Target, the bacterial toxin HicA from Pseudomonadota: MTRIGKLQEKLLRGSALSFAEFERLLMAYGFVLDRVKGSHHIYKHQSIGDRINAQPDGKSAKPYQVRQFLVIIEAHGLQLDDKA

Starting design, an 82-residue minibinder: LDEVADEVLELYKGFENMSKADQLDALDKAASLLRKHKVSGDQLGEALTDKGAVPIQTAVLNPVAEDDELFDFHFDNLFPNQ

Predicted complex (target, then binder):
Amino acid sequence: MTRIGKLQEKLLRGSALSFAEFERLLMAYGFVLDRVKGSHHIYKHQSIGDRINAQPDGKSAKPYQVRQFLVIIEAHGLQLDDKA
Amino acid sequence: LDEVADEVLELYKGFENMSKADQLDALDKAASLLRKHKVSGDQLGEALTDKGAVPIQTAVLNPVAEDDELFDFHFDNLFPNQ
């Protein structure tokens, strides 16, 4: 199992993510940083029109933003770009 | 909080078909509701996500509104002190 595969399991299990872990998952699903507004990191994806706001809460990602990410990737059928 | 999220969803009904003036008016009314009920952008985002209405927040942040002014207006209303 790959490093990103372990993070994917953590995401799908609903475990809390660090902000770094959340950003790694965003990039693994094909999101790229579009802009930064204050502490907000706004990610976009070339294949879909949705953007995702990622903001740290201390060292952690905000759980509702992680849930938004899950809803979006499931709705559009996005898959990890990194095959093991 | 749930009631505020429902009112915001109603304000955004048909958003993509609105004129730019009507879009700004809807965003301004949503901001007034947030201020009136002391609801943060994070609280609204959480409530909308729990309802499965994530696209409203992301739709305003999406390239559908290519106008940076509209994007900044909505973002600043949701996160005024961030």

The site on HicA spanned a helix bearing Tyr64, Arg67, Gln68, Val71 and Ile72, and strands where basic Arg35, Lys37 and Arg51 lay among nonpolar Ile42 and Ile52. The binder's third helix faced the target helix, its fifth faced the strands, and its fourth reached both. None of these binders was made or assayed, so all structures and binding effects are predictions.

The first mutant changed leucine 61 to glutamine and phenylalanine 79 to threonine, and was a poorer predicted binder. In the parent sequence, the best design so far, fourth-helix Leu61 made a backbone hydrogen bond to target Arg51, and loop residue Phe79 rested against target His40. The mutant could not be placed reliably, leaving its contacts unknown.

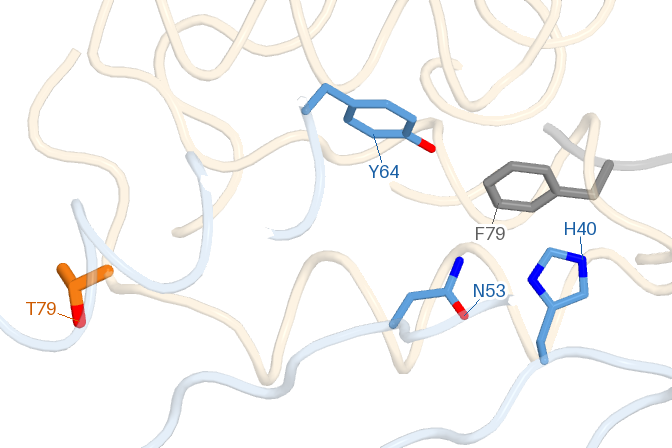
Phenylalanine 79 to threonine, overlaid on the parent's pose near target His40, Asn53 and Tyr64, with the old side chain gray, the new orange and target residues blue. Here and below, any dashes link polar atoms that lie close in one sampled model; the discussion ignores those that don't recur across predictions.

Changing phenylalanine 71 to threonine in the fifth helix left predicted affinity about the same, and the mutation was not kept. The ring had lain against target Arg35, Lys37 and Ile42, whereas threonine reached only Arg35. A new contact between binder Asn62 and target Asn53 may have compensated.

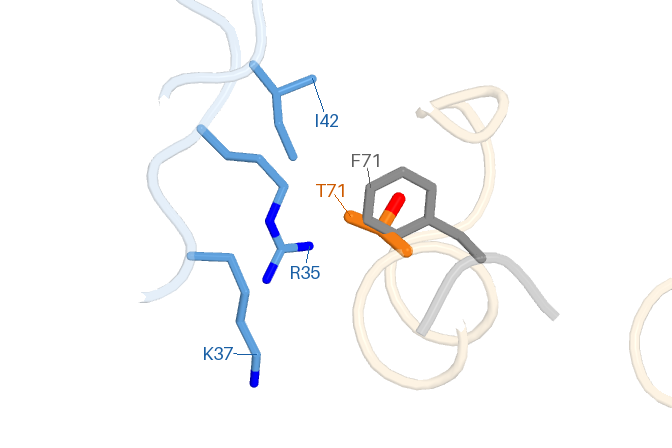
Phenylalanine 71 to threonine, with target Arg35, Lys37 and Ile42.

Threonine 49 to valine, in the third helix, gave a better predicted binder and a new parent sequence. Similar in shape but lacking the hydroxyl, valine still touched target Arg67 and Gln68 while giving up an apparently dispensable hydrogen bond to Gln68. Target Arg51 also gained a backbone hydrogen bond with binder Ala65 and a salt bridge with binder Asp68.

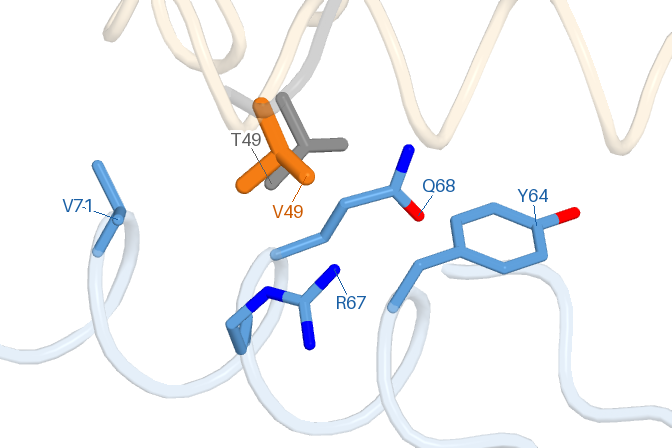
Threonine 49 to valine, with target Tyr64, Arg67, Gln68 and Val71.

With aspartate 72 changed to tyrosine in the fifth helix, predicted affinity was lower. Salt bridges to target Arg35 and Lys37 gave way to packing against those residues and Ile42, suggesting that charge was worth more here than aromatic surface.

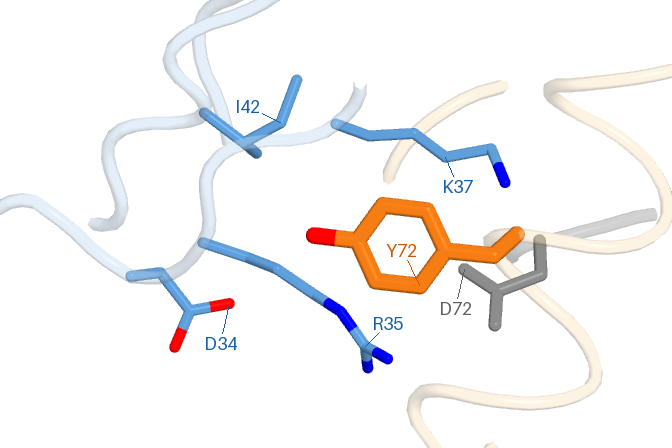
Aspartate 72 to tyrosine, with target Asp34, Arg35, Lys37 and Ile42.

A mutant combining glutamate 7 to lysine, proline 63 to alanine and histidine 74 to phenylalanine was a far better predicted binder and became the parent sequence. None of these positions, in the first, fourth and fifth helices, touched HicA steadily before or after. Binder Leu61, however, now nestled against target Ile42, Arg51 and Ile52, while binder Ala65, Asp68 and Phe71 lost contacts with Arg51. Removing proline may have let the fourth helix settle, but no mutation was tried separately.

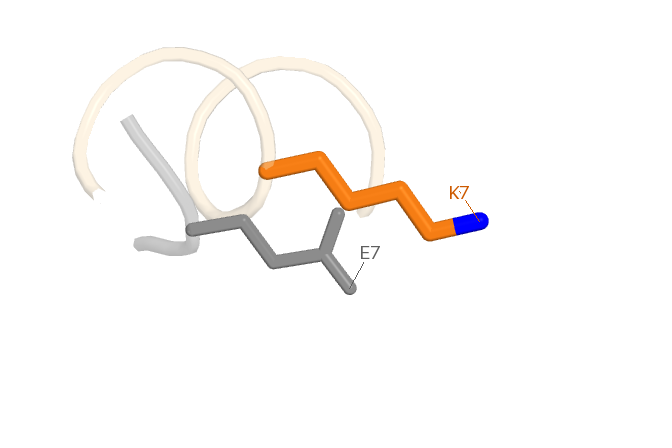
Glutamate 7 to lysine, with no target residue close enough to draw.

Methionine 18 to lysine in a loop, with histidine 37 to asparagine in the second helix, gave higher predicted affinity, and both joined the parent sequence. Neither position held a steady target contact in either form, so the contacts did not explain the gain.

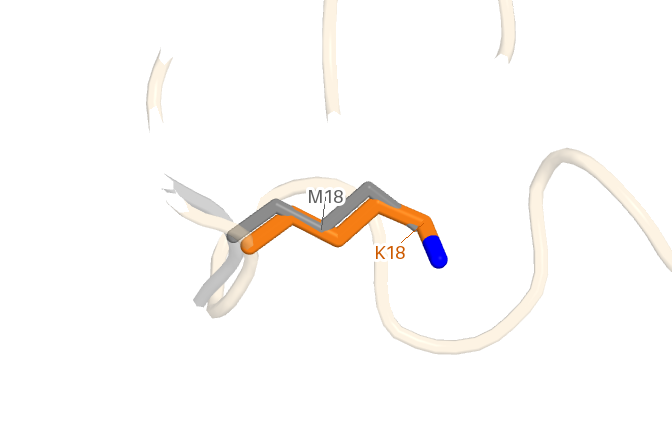
Methionine 18 to lysine, with no target residue within drawing range.

Glycine 41 to aspartate, in the third helix, made a poorer predicted binder. Glycine had grazed target Tyr64, and aspartate only brushed Gln55, Lys62 and Tyr64. The added side chain may have shifted the fit, since binder Asp42 and Asn62 lost hydrogen bonds to target Tyr64 and Asp50, respectively, and binder Leu61 left target Ile42.

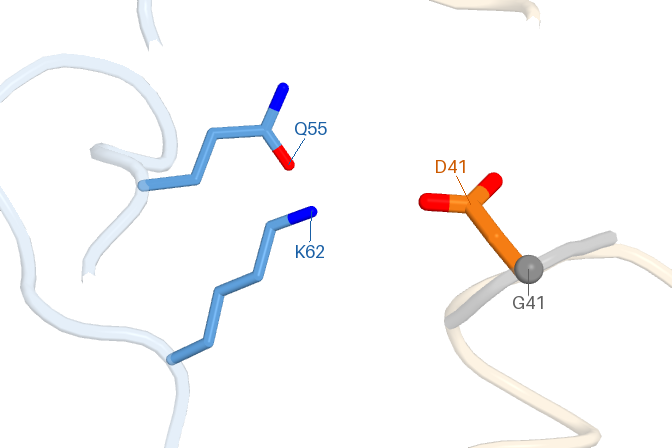
Glycine 41 to aspartate, with target Gln55 and Lys62.

When leucine 61 alone was changed to phenylalanine, predicted affinity was far lower. Leucine had fitted among target Ile42, Arg51, Ile52 and Asn53, but the ring retained only Asn53, and binder Gln82 lost its hydrogen bond to target Gln55. Both side chains are nonpolar, so size and shape probably made the difference.

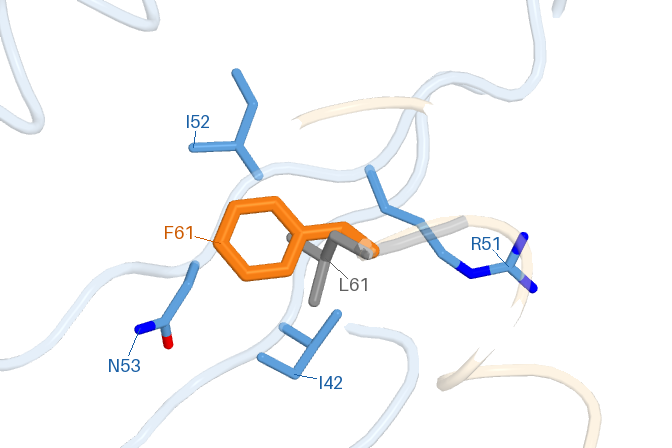
Leucine 61 to phenylalanine, with target Ile42, Arg51, Ile52 and Asn53.

Together, glutamine 57 to isoleucine, phenylalanine 71 to tyrosine and phenylalanine 79 to leucine produced a far poorer predicted binder. In the fourth helix, isoleucine could not keep glutamine's hydrogen bond to target Gln68. Tyrosine added hydrogen bonds to the backbone of target Val36 and Lys37, and leucine replaced ring packing at target His40 with a backbone hydrogen bond. The new bonds apparently failed to offset the losses, which included contacts made by binder Leu61, Asn62 and Gln82.

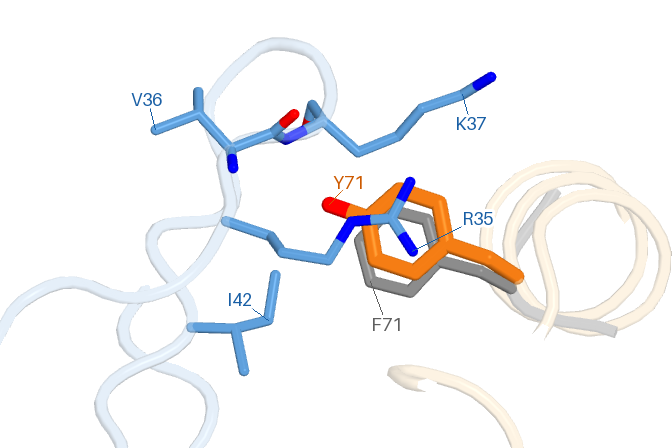
Phenylalanine 71 to tyrosine, with target Arg35, Val36, Lys37 and Ile42.

Aspartate 42 to glutamate, glutamate 46 to glutamine and glutamate 66 to aspartate jointly lowered predicted affinity. Positions 42 and 66 kept their salt bridges to target Lys62 and Arg51, respectively. Along the third helix, however, position 42 lost its packing and hydrogen bond with target Tyr64, and neutral Gln46 lost the bridge to target Arg67. Length as well as charge seemed to matter.

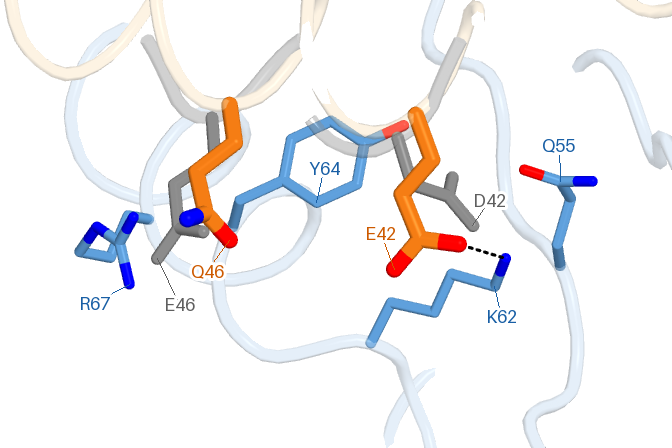
Aspartate 42 to glutamate and glutamate 46 to glutamine, with target Gln55, Lys62, Tyr64 and Arg67.

The mutant pairing leucine 61 to histidine with phenylalanine 71 to tyrosine was a far poorer predicted binder. Of leucine's partners, histidine kept only target Arg51, while tyrosine again bonded to the backbone of target Val36 and Lys37. Lost packing at position 61 was a plausible cause, though tyrosine's share could not be separated.

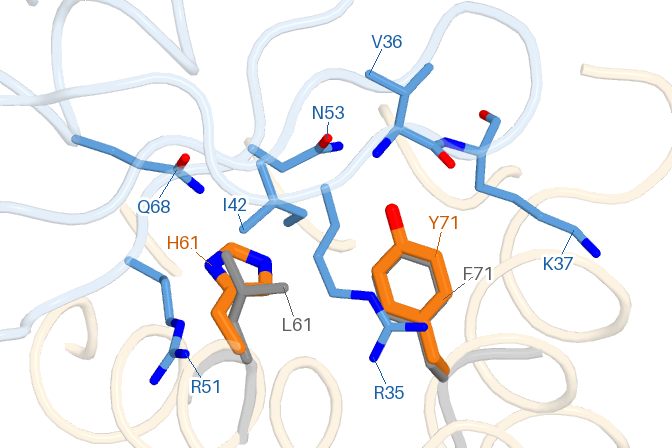
Leucine 61 to histidine and phenylalanine 71 to tyrosine, with target Arg35, Val36, Lys37, Ile42 and Arg51.

For leucine 61 to glutamate, phenylalanine 71 to aspartate and aspartate 76 to tryptophan combined, predicted affinity was much lower. Binder Asp71 formed salt bridges with target Arg35 and Lys37, but tryptophan forfeited position 76's bridge to Lys37, and glutamate merely skimmed the surface leucine had covered. Complementary charge apparently could not replace close packing.

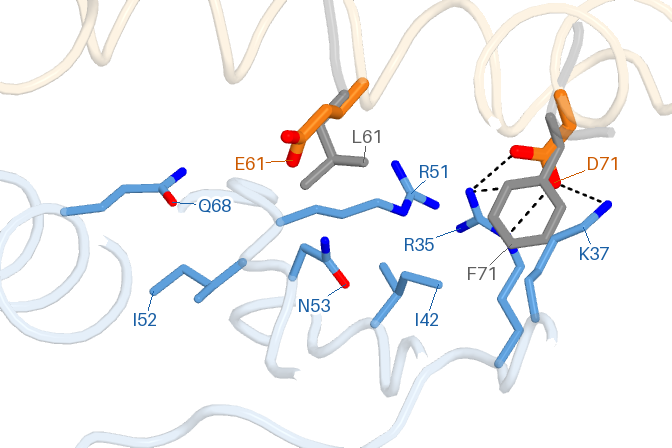
Leucine 61 to glutamate and phenylalanine 71 to aspartate, with target Arg35, Lys37, Ile42, Arg51 and Ile52.

Leucine 61 to aspartate with glutamine 82 to leucine yielded a far poorer predicted binder. The short carboxylate, probably ill suited to a partly nonpolar surface, made only glancing contact with target Arg51 and Gln68. The binder's terminal residue traded its hydrogen bond to target Gln55 for packing against Lys37, and binder Gln57 lost its bond to target Gln68.

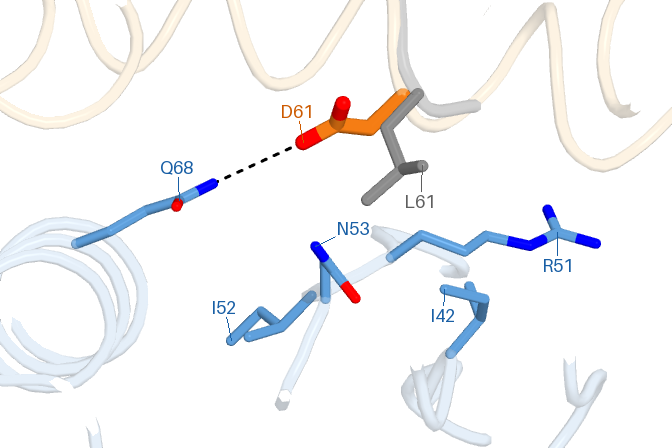
Leucine 61 to aspartate, with target Ile42, Arg51, Ile52, Asn53 and Gln68.

Changing aspartate 50 to alanine, leucine 61 to lysine and asparagine 62 to leucine left predicted affinity far lower. Alanine removed a salt bridge to target Arg67, lysine exchanged leucine's packing for a hydrogen bond to target Gln68, and Leu62 lacked asparagine's hydrogen bonds to target Asp50 and the Arg51 backbone. Any of these losses could have contributed.

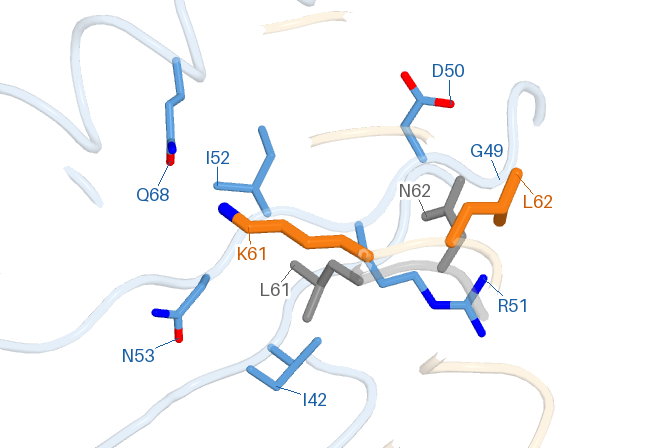
Leucine 61 to lysine and asparagine 62 to leucine, with target Ile42, Gly49, Asp50, Arg51 and Gln68.

Leucine 48 to methionine in the third helix and glutamate 69 to aspartate in the fifth made a poorer predicted binder. Neither position engaged HicA steadily before or after. Binder Asn62 lost its hydrogen bond to target Asp50, but the contacts otherwise offered no explanation.

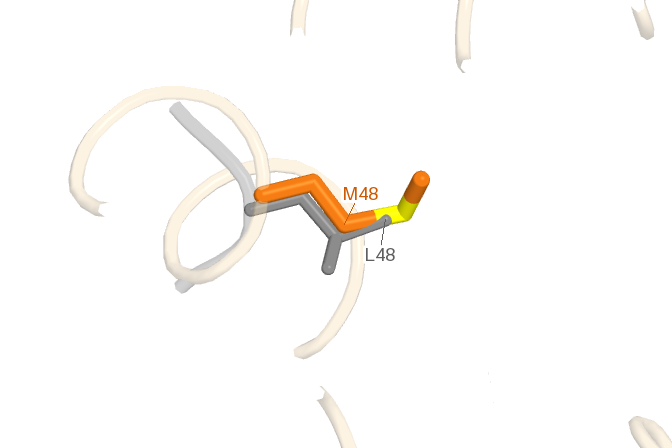
Leucine 48 to methionine, with no target residue near enough to show.

With aspartate 42 to isoleucine, glutamate 46 to leucine and threonine 58 to asparagine, predicted affinity was far lower. The nonpolar replacements still touched target Tyr64 but sacrificed the hydrogen bond to it and the salt bridges to Lys62 and Arg67. Asparagine added hydrogen bonds to target Asp50 and the Arg51 backbone, seemingly too little in return, and binder Asn62 and Gln82 lost bonds of their own.

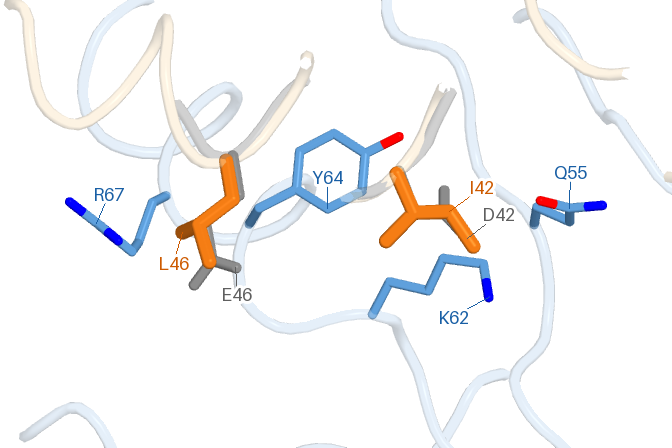
Aspartate 42 to isoleucine and glutamate 46 to leucine, with target Gln55, Lys62, Tyr64 and Arg67.

A mutant carrying asparagine 62 to aspartate and aspartate 76 to arginine was a poorer predicted binder. Position 62 swapped its hydrogen bonds for a salt bridge to target Arg51. Position 76 lost its bridge to target Lys37, which may have repelled the arginine.

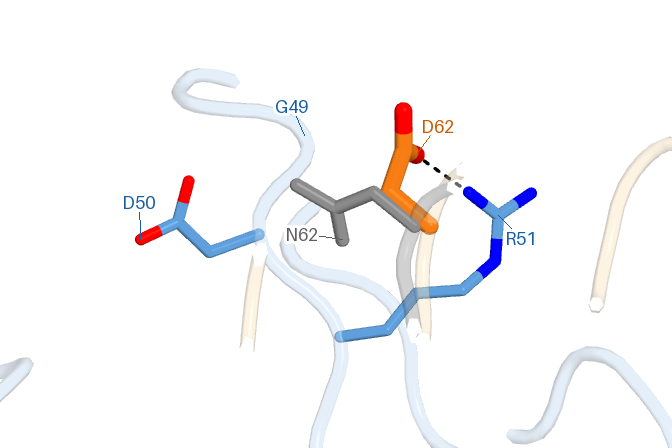
Asparagine 62 to aspartate, with target Gly49, Asp50 and Arg51.

The best design carried Lys7, Lys18, Asn37, Val49, Ala63 and Phe74. It was a far better predicted binder than the starting design, with a confidently modelled interface.

Its sequence: LDEVADKVLELYKGFENKSKADQLDALDKAASLLRKNKVSGDQLGEALVDKGAVPIQTAVLNAVAEDDELFDFFFDNLFPNQ

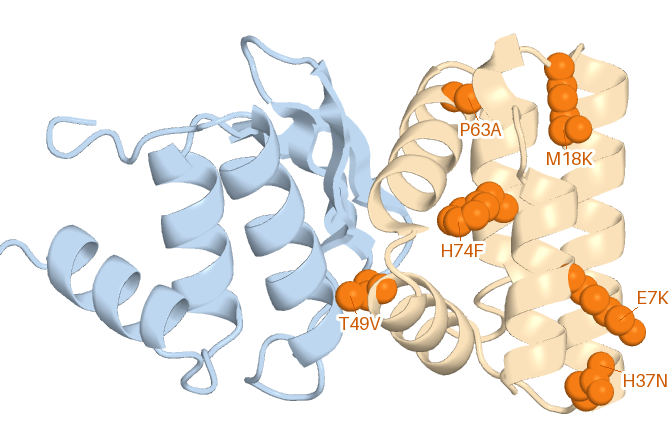
The final complex, with HicA pale blue, the binder pale orange and side chains that differ from the start as orange spheres.

The predictions most consistently favored leucine at binder position 61, fitted among target Ile42, Arg51, Ile52 and Asn53. Every mutant with an aromatic, polar or charged replacement fared worse, although only phenylalanine was tried alone. Around it they favored acidic binder residues opposite basic target ones: Asp42 at Lys62, Glu46 and Asp50 at Arg67, and Asp72 and Asp76 at Lys37. They also favored the hydrogen-bonding amides Gln57 and Asn62, though most evidence for the acids and amides came from combined mutations.

Nonpolar Val49 was preferred to threonine, while binder Val54, Phe71, Phe75 and Phe79 supplied further packing, with position 71 tolerating threonine. Positions outside the interface were also worth varying. The predictions argued against replacing the salt-bridging acids with uncharged or basic residues, putting aspartate at position 41, or accepting new polar contacts at the cost of Leu61's fit.